User: The target is a bacterial DUF3791 domain-containing protein, possibly just one domain of it.

Target sequence: MTNEMKFFLFLIERYAAAKDRLTGDVLREWDERGVTQRIFNNYETYHQERLENAFEDIDSLLTTGRHAW

Starting minibinder: DIKELLKRALEELEAGNPEAAIEILKELIEKLKELIKDPAKREAFEKLMDKILEKAVKETDPKNKMFLLVKAFLYAASYLEIYGGFDVRELFKQ

In silico complex, binder last:
């Protein structure tokens, strides 16, 4: 498993925990909104950021379709 | 045991063995279907998992294949959490 995939697993689990949601429910929402691949592909940015900053960007993608930055 | 199958699937993904993970996930899906009593929910689960695994089997790029299998794994873990009383967080505390 690559570092990108390990980070993706960590990211979605921490995001789900921060939102008090089940990880599977988060994954369904990301897939329904069509952002899962974009979040995975944004590894270079997200793994260097504070998790709270990454979560803010994910929330922006979900609500507006655009990065918070 | 369904929980053990899920753990073995994760181990194969971590080891970079997508074909082994696919076989374990197929077995896991069949067992999870038995836990889902509502026919509509069982069919939705089956369609979701079959679609992801079919794409993963056909995928030629190793990175995309592994990503598809990671998604399949997460969905299977979620359904086990809902219908089998499994805590997905246990997978990440190893």
């Amino acid at each position: 498993m690559t570092n990108e995939m390990k980070f993706f697993l960590f990211l979605i689990e921490r995001y789900a925990a921060a939102k008090d949601r089940l990880t599977g429910d988060v994954l369904r929402e990301w897939d329904e909104r069509g952002v899962t691949q974009r979040i995975f592909n944004n590894y270079e940015t997200y793994h260097q950021e504070r998790l709270e900053n990454a979560f803010e960007d994910i929330d922006s993608l979900l609500t507006t379709g655009r990065h918070a930055w | 045991d369904i929980k053990e199958l899920l753990k073995r699937a994760l181990e194969e993904l971590e080891a970079g063995n997508p074909e082994a993970a696919i076989e374990i996930l197929k077995e896991l899906i069949e067992k999870l279907k038995e836990l889902i009593k509502d026919p509509a929910k069982r069919e939705a689960f089956e369609k979701l998992m079959d679609k992801i695994l079919e794409k993963a089997v056909k995928e030629t790029d190793p990175k995309n294949k592994m990503f598809l299998l990671v998604k399949a794994f997460l969905y299977a873990a979620s359904y086990l959490e809902i219908y089998g009383g499994f805590d997905v967080r246990e997978l990440f505390k190893q």

Where is the site?

Reply: It is mostly helical, mixing hydrophobic target residues such as Met5, Phe8, Leu9, Leu27 and Phe40 with charged ones such as Glu13, Arg28 and Asp31. Target Met1 and Leu22 lie in loops. All structures and binding effects here are computed, with no experimental measurements behind them.

User: Each mutant is built on the best binder so far, the incumbent, and compared with it. Which way do K71N, L74Y and Y75Q together shift affinity?

Reply: Downward; predicted affinity drops sharply. In the starting binder's helix 4, Lys71 forms a salt bridge with target Asp31, Leu74 rests on target Leu9 and Leu27, and Tyr75 lies against target Leu27 and Arg28 while hydrogen bonding to Asp31. The mutant cannot be placed reliably, so its contacts are unknown, and no single replacement can be blamed.

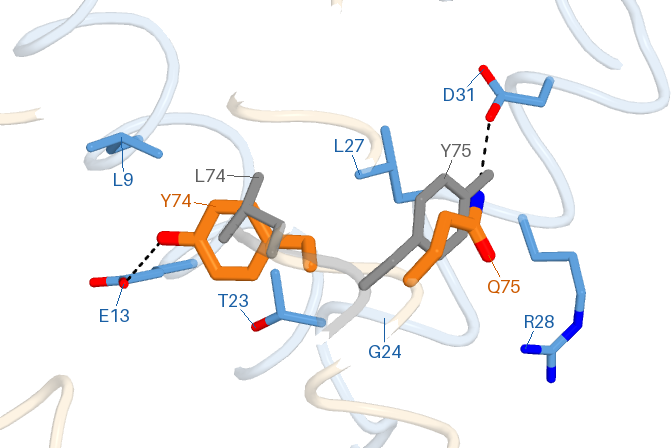
L74Y and Y75Q near target Leu9, Leu27, Arg28 and Asp31, with old side chains gray, new ones orange and target residues blue. Throughout, dashed lines are the polar contacts of just the one model drawn; the discussion ignores those that don't recur across predictions.

User: How would you describe the impact of L10M with F67V?

Reply: Negative, according to the prediction. Binder Phe67 in helix 4 spans target Phe8, Thr36, Gln37 and Phe40, whereas valine reaches only the last two. Binder position 10 merely grazes the target with either side chain. Backbone hydrogen bonds to target Met1 and a salt bridge to target Glu4 also disappear, despite some new packing nearby. Losing the ring is a plausible cause, though it is not tested alone.

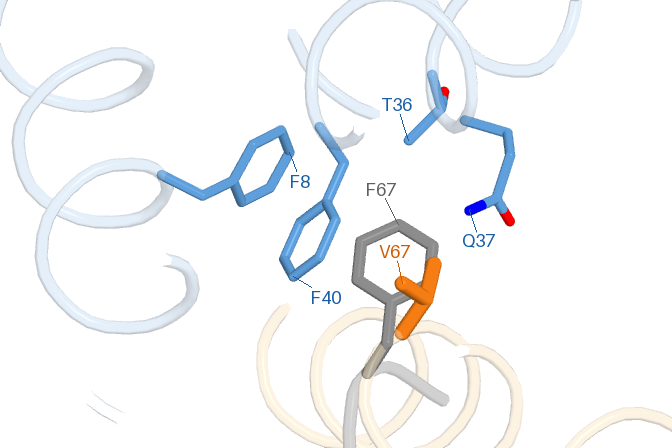
F67V with target Phe8, Thr36, Gln37 and Phe40.

User: True or false: I82L strengthens binding.

Reply: False; predicted binding is essentially unchanged. Binder Ile82 in helix 4 has no consistent partner here, while leucine meets target Leu22, and binder Tyr75 gains a hydrogen bond to the target's Arg28 backbone. These additions bring no clear benefit, so the starting design stays.

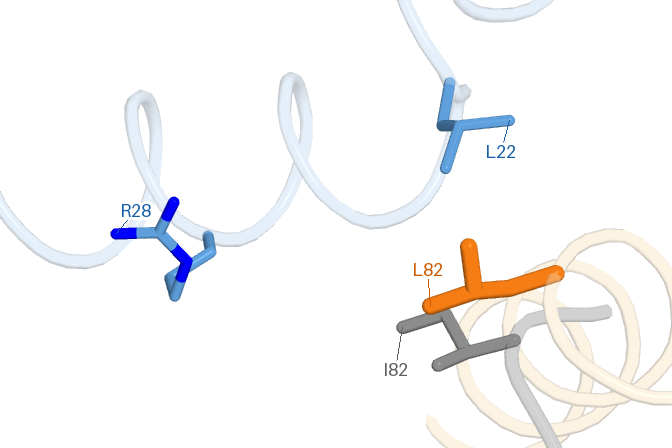
I82L with target Leu22 and Arg28.

User: Does combining F67W, L74Q and R89Y disrupt association?

Reply: Yes, association is predicted to suffer, and no dependable binding arrangement emerges. Binder Phe67 and Leu74 both cover hydrophobic target surface, while Arg89 in helix 5 only brushes target Glu13. Tryptophan might be too bulky or glutamine too polar, but their effects cannot be separated.

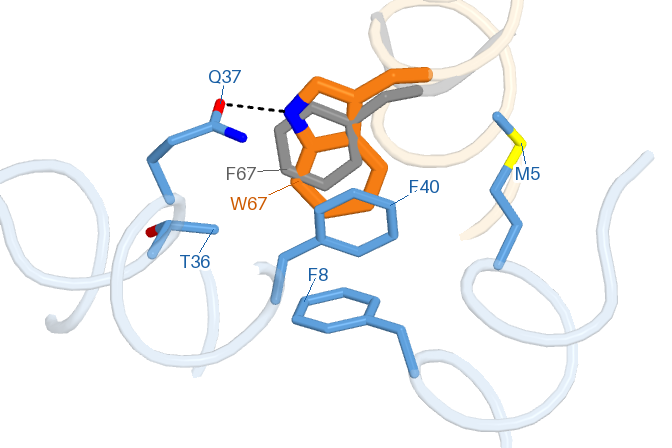
F67W with target Met5, Phe8, Thr36, Gln37 and Phe40.

User: Predict the direction in which E14R shifts affinity.

Reply: Neither direction; computed affinity stays about level, and the incumbent remains. At binder position 14 in helix 1, both glutamate and arginine lean on target Met1 and form a backbone hydrogen bond with it. Neither contact needs a particular charge, which may explain why the reversal is tolerated.

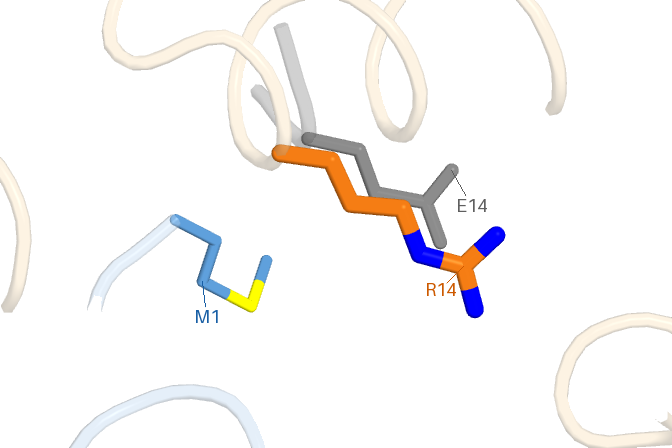
E14R beside target Met1.

User: What impact do V88I and R89Y have together?

Reply: Negligible, the prediction suggests. In binder helix 5, Val88 and Arg89 only skim target Thr23 and Glu13, respectively. Isoleucine and tyrosine make fuller contact with the same partners, but that is not enough to displace the incumbent.

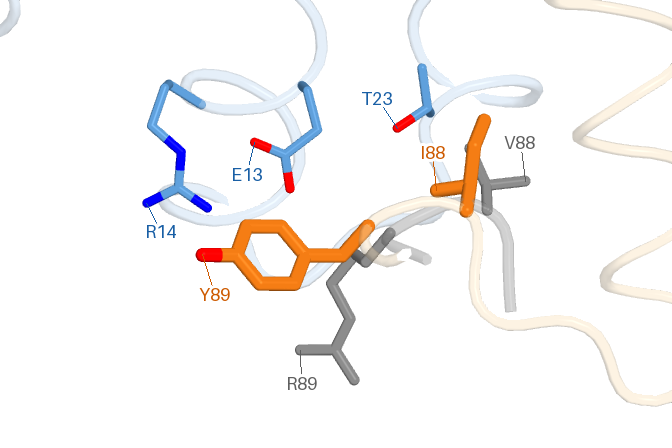
V88I and R89Y with target Glu13, Arg14 and Thr23.

User: True or false: Y75L strengthens binding.

Reply: False; predicted binding gets weaker. Leucine preserves the packing of binder Tyr75 against target Leu27 and Arg28, but has no hydroxyl to hydrogen bond with target Asp31. This partly charged patch seems to suit a side chain offering both a broad surface and a polar tip. Tyrosine stays.

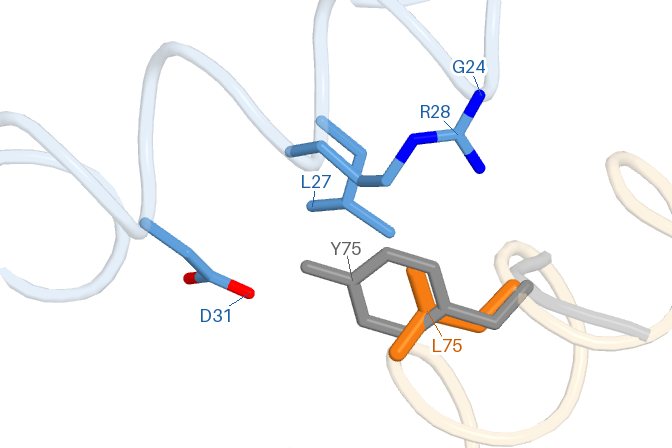
Y75L with target Gly24, Leu27, Arg28 and Asp31.

User: Does L74V disrupt association?

Reply: No, association is predicted to improve greatly, and this mutant becomes the incumbent. Binder Leu74 touches target Leu9 and Leu27; valine keeps Leu27 and trades Leu9 for Thr23. Along the same helix, binder Lys63 and Phe67 gain target Met5, and binder Met66 gains target Met1. A smaller hydrophobic side chain may let helix 4 settle more snugly, outweighing the loss of Lys63's salt bridge to target Glu4 and Phe67's contact with target Gln37.

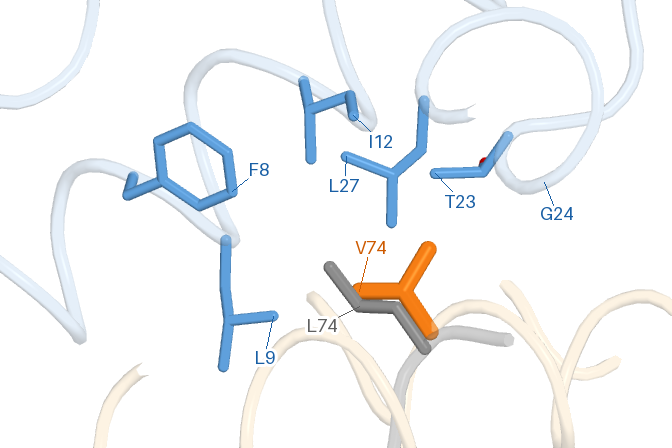
L74V with target Leu9, Thr23, Gly24 and Leu27.

User: Which way does L13V move affinity?

Reply: Downward; affinity is expected to drop, so the incumbent stands. Binder Leu13 in helix 1 forms a backbone hydrogen bond with target Met1. Valine has no lasting target contact, and neighboring binder Glu14 loses its own backbone bond to Met1. Valine branches close to the backbone and is less favorable in helices, so it may shift this segment out of position.

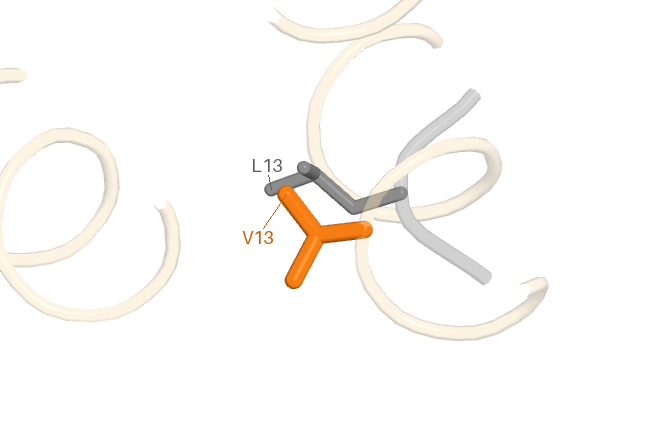
L13V, with no target residue close enough to be drawn.

User: How would you describe the impact of L13M with R89S?

Reply: Positive, by prediction, and both are carried forward. Binder Met13 retains the backbone bond to target Met1, although binder Glu14 loses its own. Binder Ser89, like the arginine, scarcely reaches target Glu13. The new packing is elsewhere: binder Val70 gains target Met1 and Phe8, and binder Phe73 gains target Leu9. That suggests a better fit of helix 4, but neither replacement can take the credit alone.

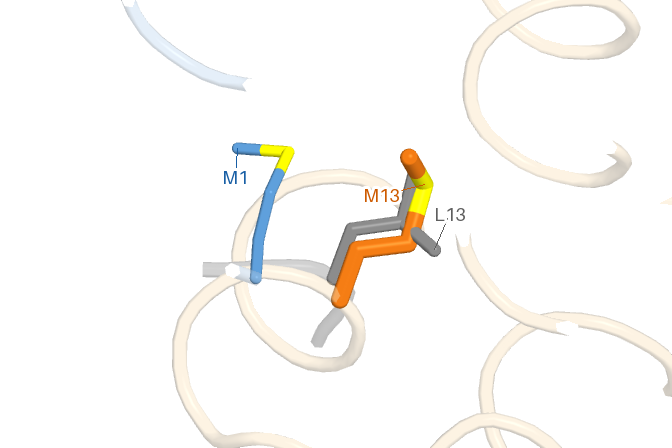
L13M beside target Met1.

User: True or false: L48M strengthens binding.

Reply: False; modelled binding hardly changes, and the incumbent is kept. Binder Leu48 in helix 3 just brushes target Arg28, and methionine makes no persistent contact, so little seems to be at stake.

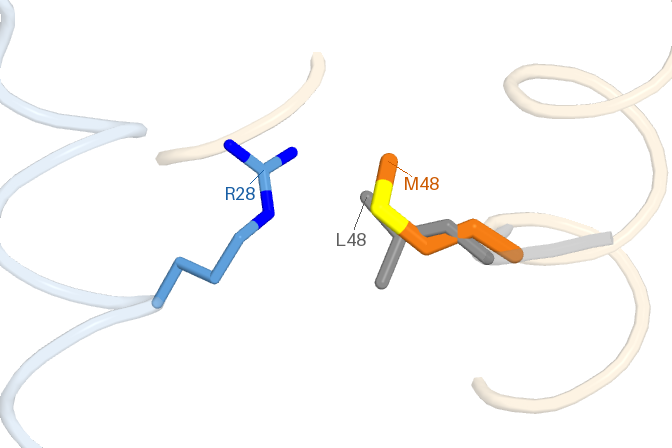
L48M near target Arg28.

User: Do V70T, S78T and I82V together disrupt association?

Reply: No, predicted association is about the same, and none is adopted. All lie in binder helix 4. Thr70, similar in shape to valine, keeps target Met5, Phe8 and Leu9 but loses Met1. Thr78 preserves serine's hydrogen bond to the target's Gly24 backbone and adds packing on Gly24 and Leu22. Val82, like isoleucine in the incumbent, touches target Leu22. Binder Met13 loses its backbone bond to target Met1, so gains and losses may cancel.

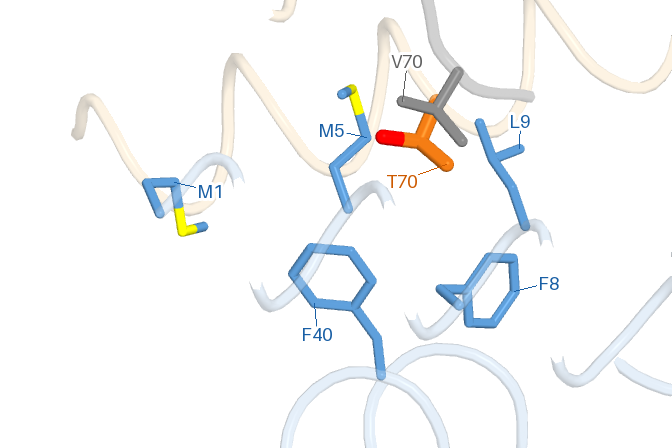
V70T with target Met1, Met5, Phe8, Leu9 and Phe40.

User: Predict how E14K, F86E and K93L together shift affinity.

Reply: Upward; predicted affinity rises, making this the incumbent. Binder Lys93, in the loop after helix 5, has no regular partner, whereas leucine lies against target Phe10 and Glu13. Binder Lys14 packs against target Met1, which the glutamate by now only grazes. Binder loop position 86 makes no stable contact before or after. Binder Met13, Glu81 and Ser89 also add packing, on target Met1, Leu22 and Glu13 respectively. Hydrophobic cover for Phe10 is a plausible contributor, but the replacements are not tested separately.

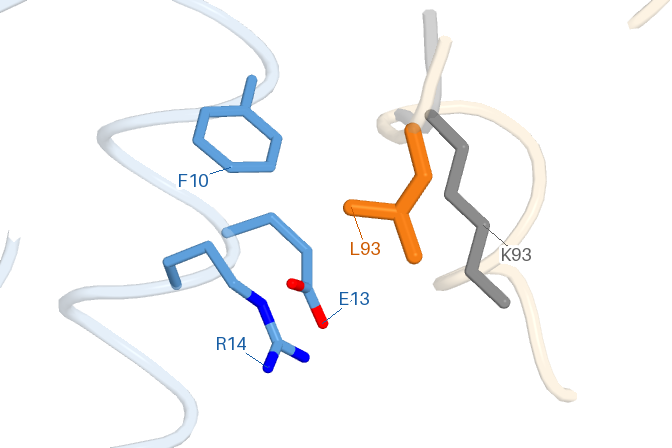
K93L with target Phe10, Glu13 and Arg14.

User: What is the impact of I82V by itself?

Reply: Negligible, most likely, in the prediction. Both side chains at binder position 82 reach target Leu22, so isoleucine's extra carbon appears dispensable. The incumbent is retained.

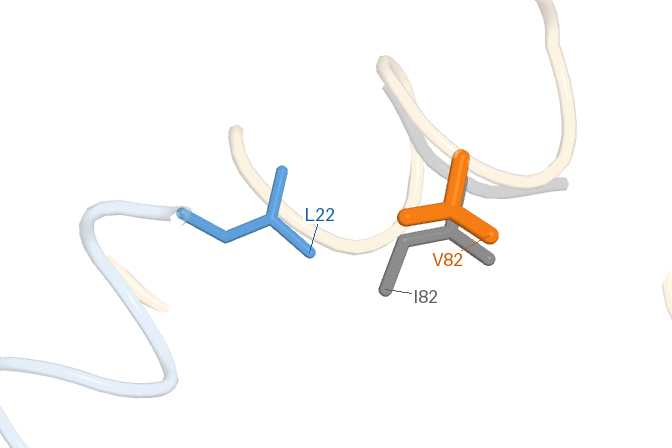
I82V beside target Leu22.

User: True or false: D50I with N64K strengthens binding.

Reply: False; computed binding is much the same, and neither is kept. Binder positions 50 in helix 3 and 64 in helix 4 have no sustained target contact in either form. Binder Tyr75 picks up a hydrogen bond to the target's Arg28 backbone, without evident benefit.

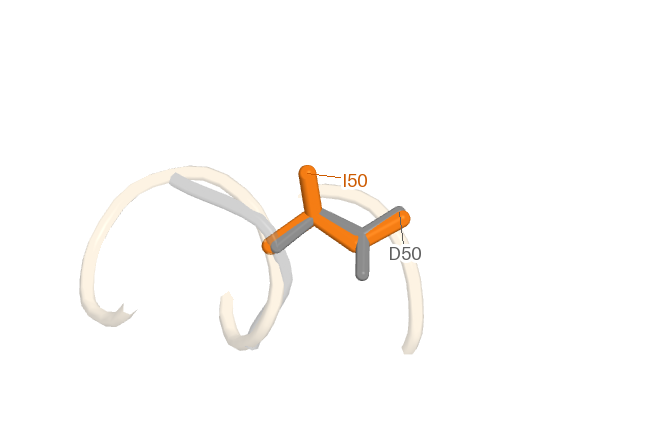
D50I, with no target residue near enough to be drawn.

User: Does K71Q disrupt association?

Reply: No, association is predicted to be essentially unaffected, so the incumbent stays. Glutamine keeps binder Lys71's packing against target Leu27 but gives up the salt bridge to target Asp31. Binder Tyr75 gains hydrogen bonds to Asp31 and the target's Arg28 backbone, which may compensate.

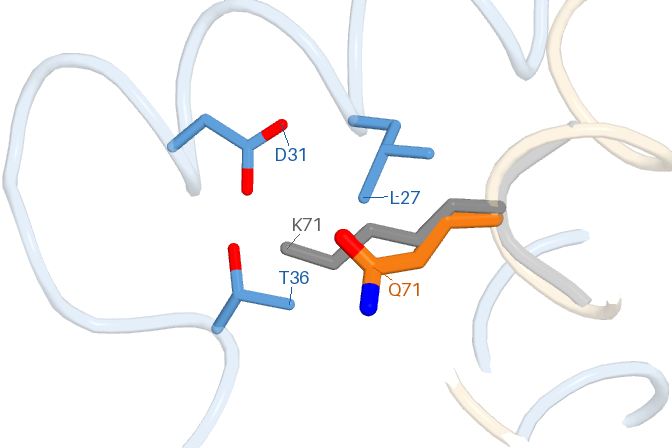
K71Q with target Leu27, Asp31 and Thr36.

User: Which design is best overall?

Reply: The one carrying L13M, E14K, L74V, F86E, R89S and K93L. It is predicted to bind far better than the start, with a confidently modelled interface.

Its sequence: DIKELLKRALEEMKAGNPEAAIEILKELIEKLKELIKDPAKREAFEKLMDKILEKAVKETDPKNKMFLLVKAFVYAASYLEIYGGEDVSELFLQ

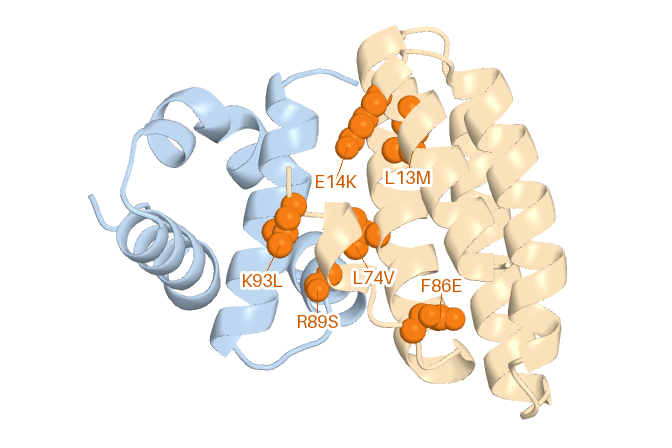
The final complex, with the target pale blue, the binder pale orange and side chains that differ from the start as orange spheres.

User: What does this target want from a binder?

Reply: The predictions favor a close-fitting, largely hydrophobic face on binder helix 4. Met66, Phe67, Val70 and Phe73 cover the target patch formed by Met1, Met5, Phe8, Leu9 and Phe40. Compact valine at binder position 74, against target Thr23 and Leu27, is the clearest single gain. Binder position 75 favors tyrosine over leucine beside target Arg28 and Asp31, and a small hydroxyl side chain at 78 bonds to the target's Gly24 backbone.

Around that core, binder leucine or methionine at 13 supports the backbone bond to target Met1, binder Phe92 covers target Leu9, Ile12, Glu13 and Thr23, and binder Leu93 reaches target Phe10, though its benefit is seen only in combination. Binder positions 14, 71 and 82 tolerate some variation.

The predictions argue against valine at binder position 13 and leucine at 75. They also suggest caution about swapping out Phe67 or putting bulky or polar residues at 74, although those replacements appear only alongside others.